# Reshaping a minibinder's interface with a bacterial phosphatase domain

The target was a tyrosine specific protein phosphatases domain-containing protein from unclassified Acidobacteriota: MDCHFITRSLCIGVNPQDQSDLKELQSMGITGILSLQSEEDLRDRDPDWEKSAAETEGLTYRNVPITDYDSLDLKWKLPSCVKALRELICAGHRVYLHCTAGISRSPTVGVAYLHWCENWPLNEAVDHAHRARPGCCPLEDVIRRATRPPELDHA

The starting design was a 67-residue minibinder: MISEDEREEFLRILYRLLLIAMRMLYRGYNMTSENDEQRRVYRMIMRLLMKLYRLIRRYMRKYKREV

The predicted pose of the binder on its target:
Amino acid sequence: MDCHFITRSLCIGVNPQDQSDLKELQSMGITGILSLQSEEDLRDRDPDWEKSAAETEGLTYRNVPITDYDSLDLKWKLPSCVKALRELICAGHRVYLHCTAGISRSPTVGVAYLHWCENWPLNEAVDHAHRARPGCCPLEDVIRRATRPPELDHA
Amino acid sequence: MISEDEREEFLRILYRLLLIAMRMLYRGYNMTSENDEQRRVYRMIMRLLMKLYRLIRRYMRKYKREV
């Protein structure tokens, strides 16, 4: 699969296409999946397929849908996405965070997680994402403009 | 006709070009503001590219199963 670890607990990449992709993720030590795919992303397939397939492989699955190419939707949902990601990581999961192509939505959430939850300076988190997953395009301005949830201060 | 090796190479090249194009458009999108008319154009083109991306990935997966 086209994917890269950003940290030991966080892997970012493309959406899984079939059961063999989920088995590959499991073999990499992935135990939880956070999908950012929206209804529009899934209109060419069974929208419940990934949830069922992940559960078959014993993977915890969550979906927080974000409309692609919609920076306002990403901004509004970023706090919920980062909260969901933090909850999975704090529960001990090695998380696969994905959208469709793993280029923008999932790198943006991953960078926001590093910045808000791991206290990385934003520029360093962005630079790290570019090094770890070459060609990704996190929306740095969206992260600056989003409201950091106050509950993240209570580790 | 197109050989199996030529078809595989064609799909690899097409997939790579598509990824390059999508990255360029996301980068261009990141350089615009919310009220920029260019954002509408980026969204329109990117929706078409993403549709093609999903189709190509599906076709490549089917091709692997057949060989």

The site lay mostly on target loops. The binder's first helix covered target I103 and C137, while its second ran past T100 and offered arginines to the target's acidic D18, D21, E40 and D44. Both helices touched target Y69.

All structures and binding effects here were computed, not measured, and may be mistaken. Each design was built on the best so far, the incumbent, and every swap was in the binder.

## 1. R43L+R61Y

In the second helix, binder R43 rested on target Y69, and R61 formed salt bridges with target D18 and D21. With both swapped, the design was predicted to bind far more weakly. No reliable pose emerged, but removing two positive charges probably suited this acidic surface poorly.

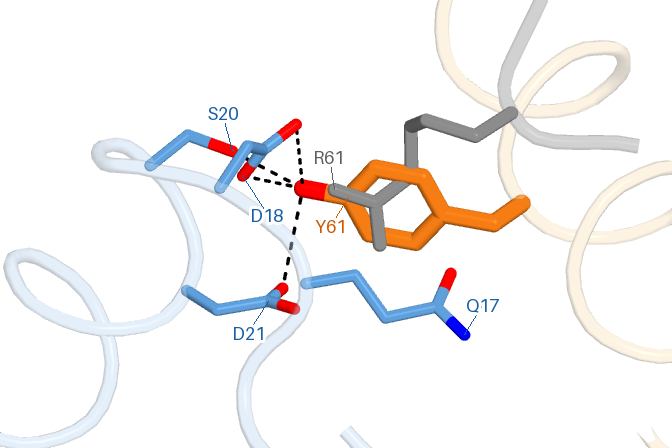
R61Y, with the old side chain gray, the new one orange, and target Q17, D18, S20 and D21 blue. Each close-up shows one of several predicted models, with close polar atoms joined by dashes; the discussion ignores those that don't recur across predictions.

## 2. Y29R+R43K+R58N

Binder Y29 hydrogen-bonded to the target backbone at Y69 and S71, R58 did so at D44, and R43 touched Y69. Predicted binding weakened. In a shifted pose, R29 and N58 lacked those bonds, a loss that may have outweighed K43's new salt bridge to target E40.

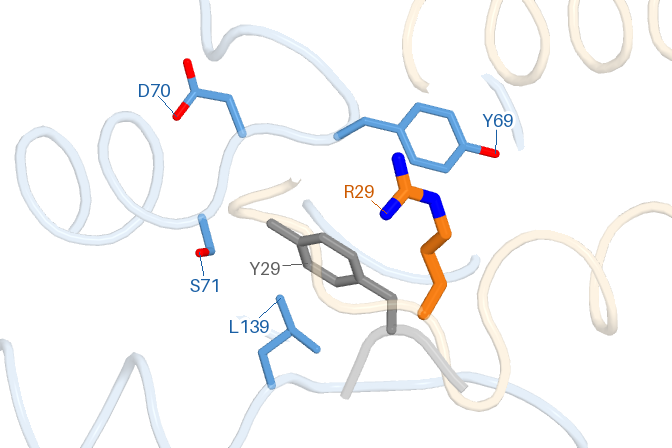
Y29R beside target Y69, D70, S71 and L139.

## 3. Y26W+R47Y+R58K

Binder Y26 sat among target Y69, I103, S104 and C137 and hydrogen-bonded to D68. R47 paired with target E40, and R58 reached D44. This design was predicted to bind much more weakly. It could not be placed with confidence, so crowding by the larger tryptophan remained only a guess.

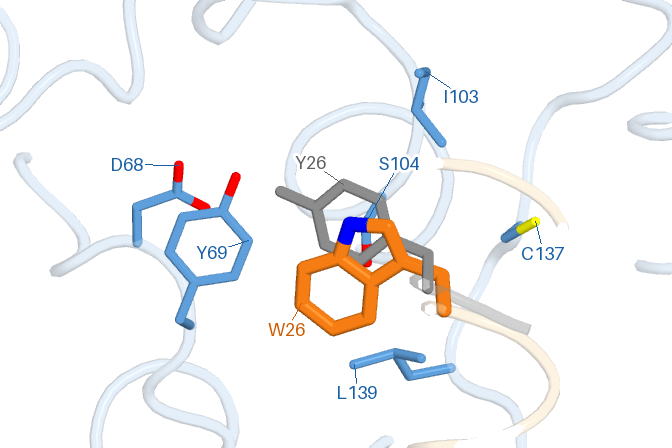
Y26W among target D68, Y69, I103 and C137.

## 4. R27Q+M46F+R58V

Binder R27 grazed target C137, M46 lay against Y69, and R58 bonded to the D44 backbone. Modelled binding fell sharply. The binder shifted, F46 met target A101 instead of Y69, and V58 found no lasting partner. Perhaps the rigid ring fitted poorly where flexible methionine had been.

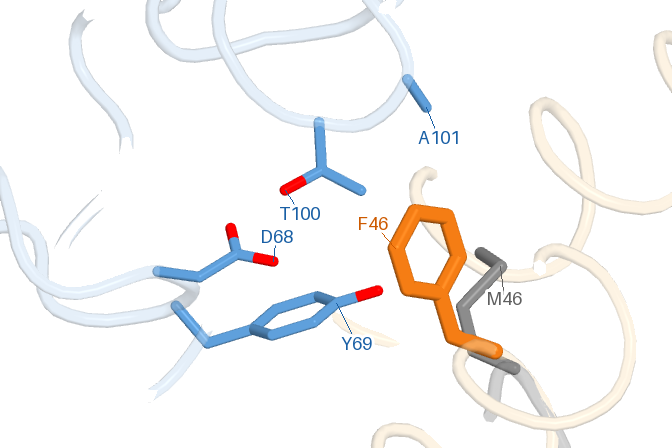
M46F near target Y69 and A101, with the old binder laid onto the new pose.

## 5. K51E+R58F

Binder K51 had no stable target contact, while R58 held the backbone of target D44. The prediction was for weaker binding. E51 gained a salt bridge to the target's R43 but approached the like-charged D44, and F58 only brushed Q17. Repulsion and the lost hydrogen bond plausibly both contributed.

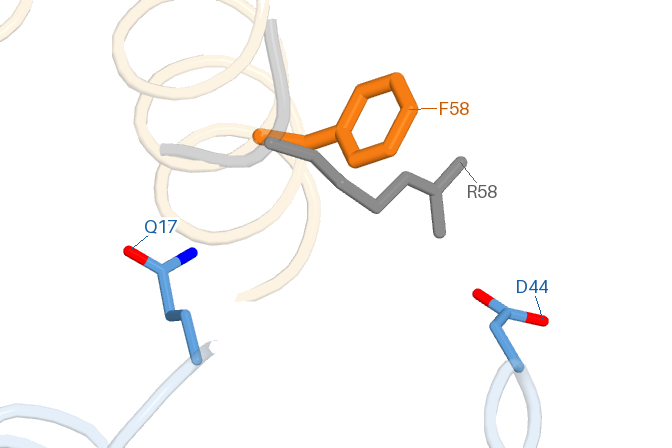
R58F with target Q17 and D44.

## 6. R27L+R47M

Binder R27 skimmed target C137, and R47 engaged both E40 and Y69. The pair of swaps was predicted to weaken binding greatly. L27 settled against C137, but M47 lost both partners, and other binder residues released target Y69, S71 and L72. The hold on that stretch seemed to loosen.

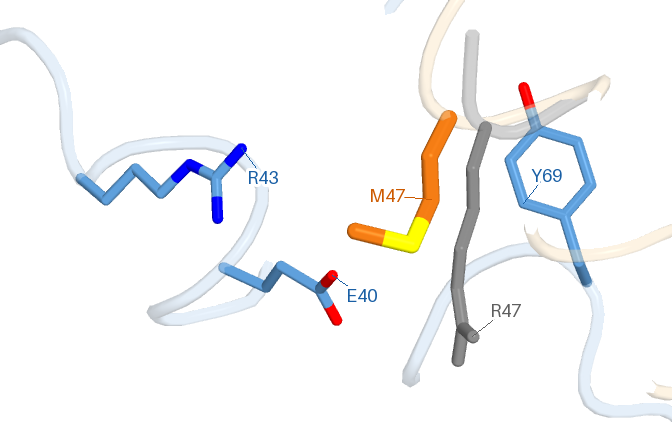
R47M near target E40, R43 and Y69.

## 7. E34Q+M46I+Y53N

E34, in the binder's loop, touched target L72, while M46 met Y69 and Y53 covered T100 and A101. Computed binding was far weaker. There was no trustworthy pose to explain why, although losing the aromatic ring or putting a beta-branched residue in the helix could have hurt.

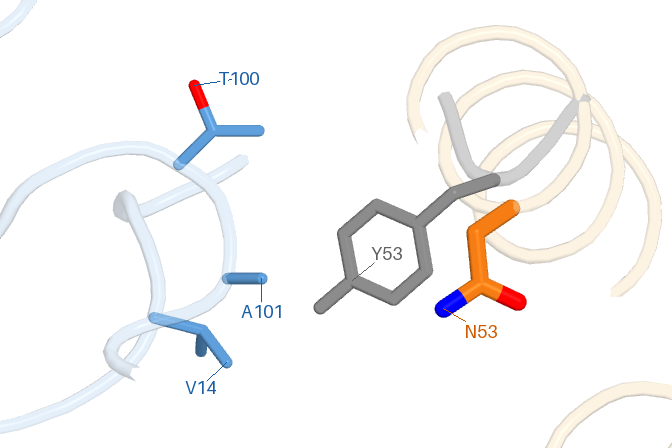
Y53N near target V14, T100 and A101, with the variant laid onto the earlier design's pose.

## 8. L19R+M46L+R47K

Binder L19, in the first helix, made no steady contact. M46 and R47 leaned on target Y69, with R47 also bridging to E40. This design was predicted to bind more tightly and replaced the starting design as incumbent.

R19 formed a salt bridge with target D2, hydrogen-bonded to the A101 backbone and lay against I103, despite the target's positive R133 nearby. L46 and K47 kept touching Y69, though the E40 bridge went. Arginine's reach offered a likely explanation, but no swap was tested alone.

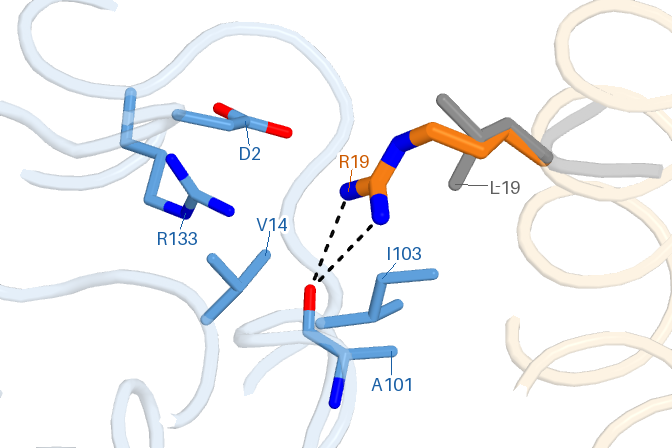
L19R among target D2, A101, I103 and R133.

## 9. Y26A+M50N

Binder Y26 hydrogen-bonded to target D68 and touched Y69, I103, S104 and C137, while M50 spanned Y69, T100 and A101. Predicted binding tightened, and both swaps were carried forward.

Little A26 still touched Y69 and C137, and N50 took over the bond to D68. Binder N30 gained a bond to the C137 backbone, while K47 reached target E40 and the D68 backbone. The swaps may have cooperated, one making room and the other replacing a polar partner.

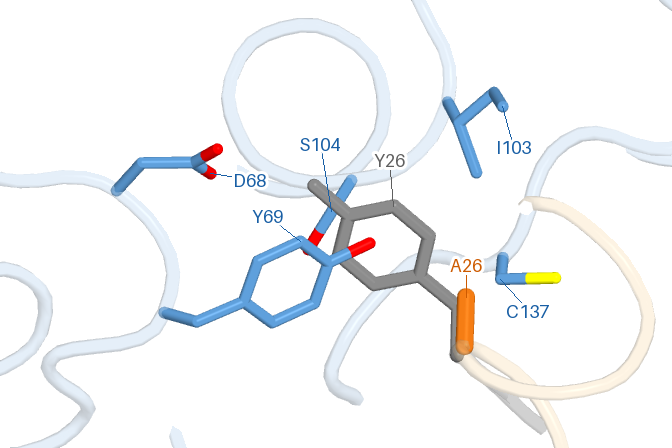
Y26A among target D68, Y69, I103 and C137.

## 10. N30S+R61K

Binder N30 hydrogen-bonded to the target backbone at C137 and P138, and R61 paired with D18 and D21. The design was predicted to bind far more weakly than the new incumbent. K61 kept both salt bridges, whereas S30 merely grazed target L139, suggesting that serine was too short.

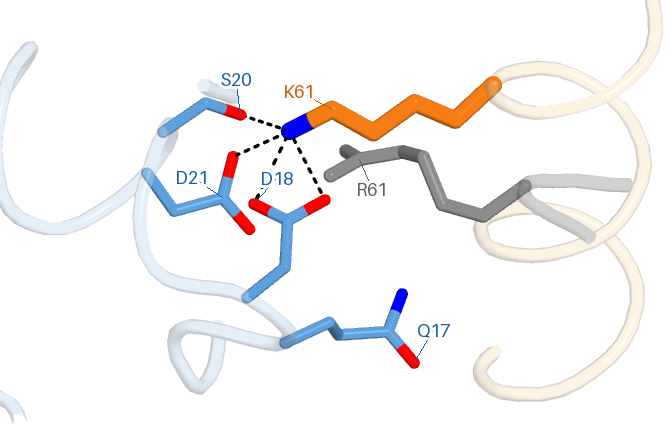
R61K facing target Q17, D18, S20 and D21.

## 11. R19M+Y53F+R61K

Binder R19 engaged target D2, A101 and I103, Y53 covered T100 and A101, and R61 paired with D18 and D21. Predicted binding hardly changed, so the incumbent stayed. M19 nearly lost contact, but F53 added target V14 and K61 added a hydrogen bond to S20. Losses and gains may have cancelled.

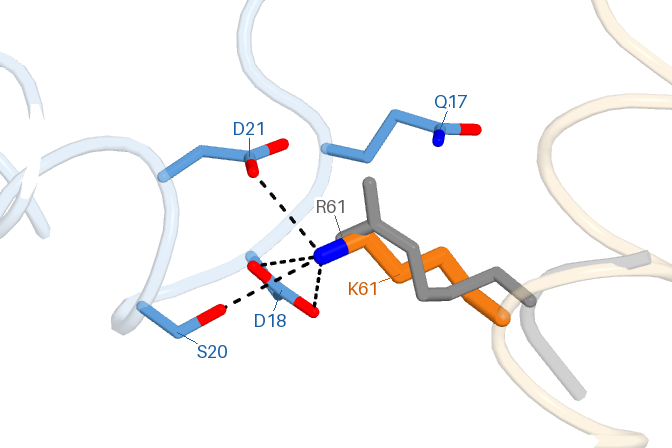
R61K beside target D18, S20 and D21.

## 12. M22W+L46V

Binder M22 rested on target I103, and L46 on Y69. Much weaker binding was predicted. No dependable pose was found; tryptophan may have been too bulky, or valine too short and unfavorable in a helix.

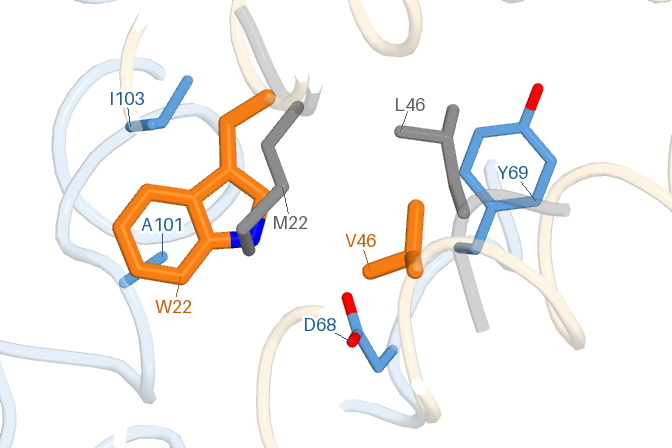
M22W+L46V near target D68, Y69, A101 and I103.

## 13. E34D+R43K

Binder E34 hydrogen-bonded to target S71, while binder R43 touched Y69 and bonded to its backbone. This design was predicted to bind about as tightly as the incumbent, which was kept. D34 preserved the S71 bond, and K43 still touched Y69 without the backbone bond, which therefore seemed dispensable.

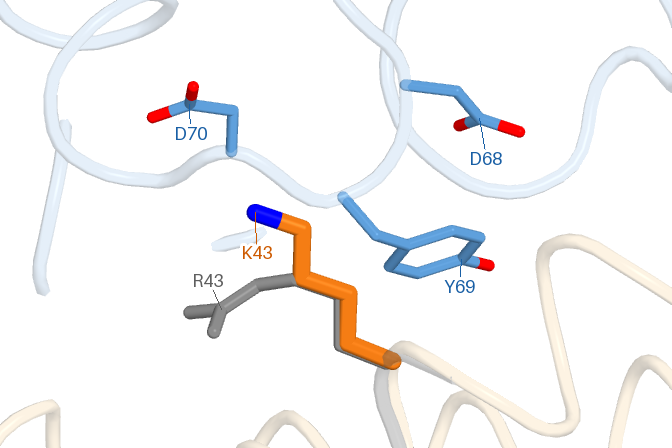
R43K beside target D68, Y69 and D70.

## 14. E34H+R43K+R61K

Binder E34 contacted target S71, R43 met Y69, and R61 bridged to D18 and D21. Expected binding dropped steeply, and no convincing pose appeared. Both lysines had been tolerated in separate designs, so suspicion fell on histidine replacing the loop's acid, though the combination could also have been responsible.

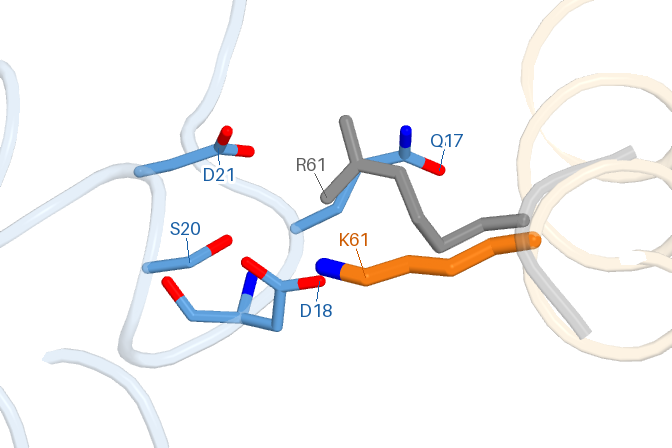
R61K near target D18 and D21, with the variant laid onto the earlier design's pose.

## 15. N30S+N50M+Y53F

Binder N30 bonded to the target's C137 and P138 backbone, N50 bonded to D68, and Y53 covered T100 and A101. The result was predicted to bind more weakly. S30 lost its bonds, M50 traded the D68 bond for broader packing, and F53 retained only A101. The added packing apparently could not repay those losses.

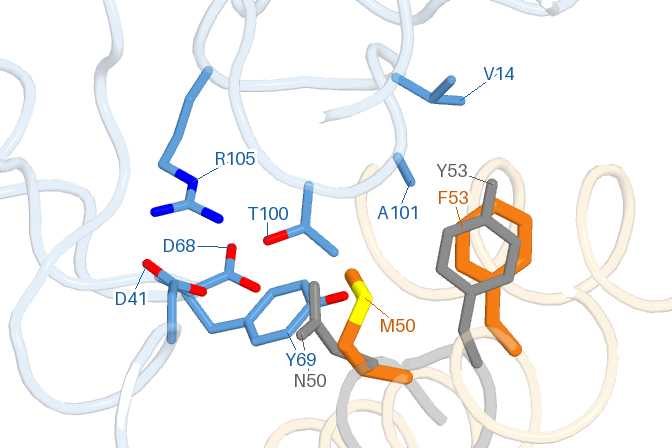
N50M+Y53F near target D68, Y69, T100 and A101.

## 16. N30S+T32S

Binder N30 held the target backbone at C137 and P138, while loop residue T32 had no regular target partner. Modelled binding was weaker. S30 only brushed target P138 and L139, and S32 stayed unengaged, giving the clearest suggestion that asparagine's hydrogen bonds mattered.

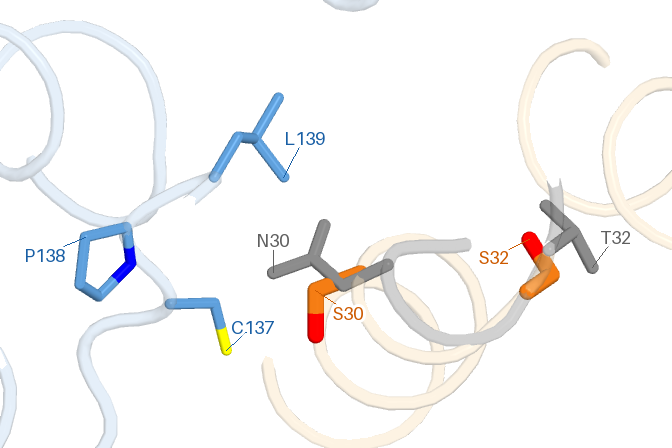
N30S+T32S with target C137, P138 and L139.

## What the predictions favored

The best overall was design 9, carrying L19R+Y26A+M46L+R47K+M50N relative to the start: MISEDEREEFLRILYRLLRIAMRMLARGYNMTSENDEQRRVYRMILKLLNKLYRLIRRYMRKYKREV

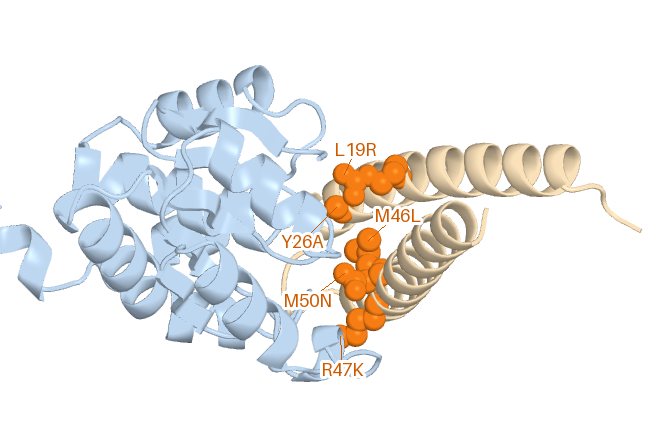
The final complex, with the target pale blue, the binder pale orange and side chains changed from the start as orange spheres.

The predictions favored modestly sized binder side chains around target Y69 and I103: M22, A26 and L46, flanked by Y29, with an aromatic ring at 53 over target A101. Hydrogen bonds framed this packing, from N30 to the target's C137 and P138 backbone, from N50 to D68, and from an acid at 34 to S71. A26 and N50 were supported as a pair.

Long, positive binder side chains met the target's acids: 19 faced D2, 47 faced E40, 54 and 58 faced D44, and 61 and 65 faced D18. Lysine appeared acceptable at 43, 47 or 61, and one design tolerated methionine at 19.

The binder swaps to avoid, all judged in combination with others, were serine at 30, tryptophan at 22 or 26, aromatic or beta-branched residues at 46, histidine at 34, and those removing positive charge from the second helix.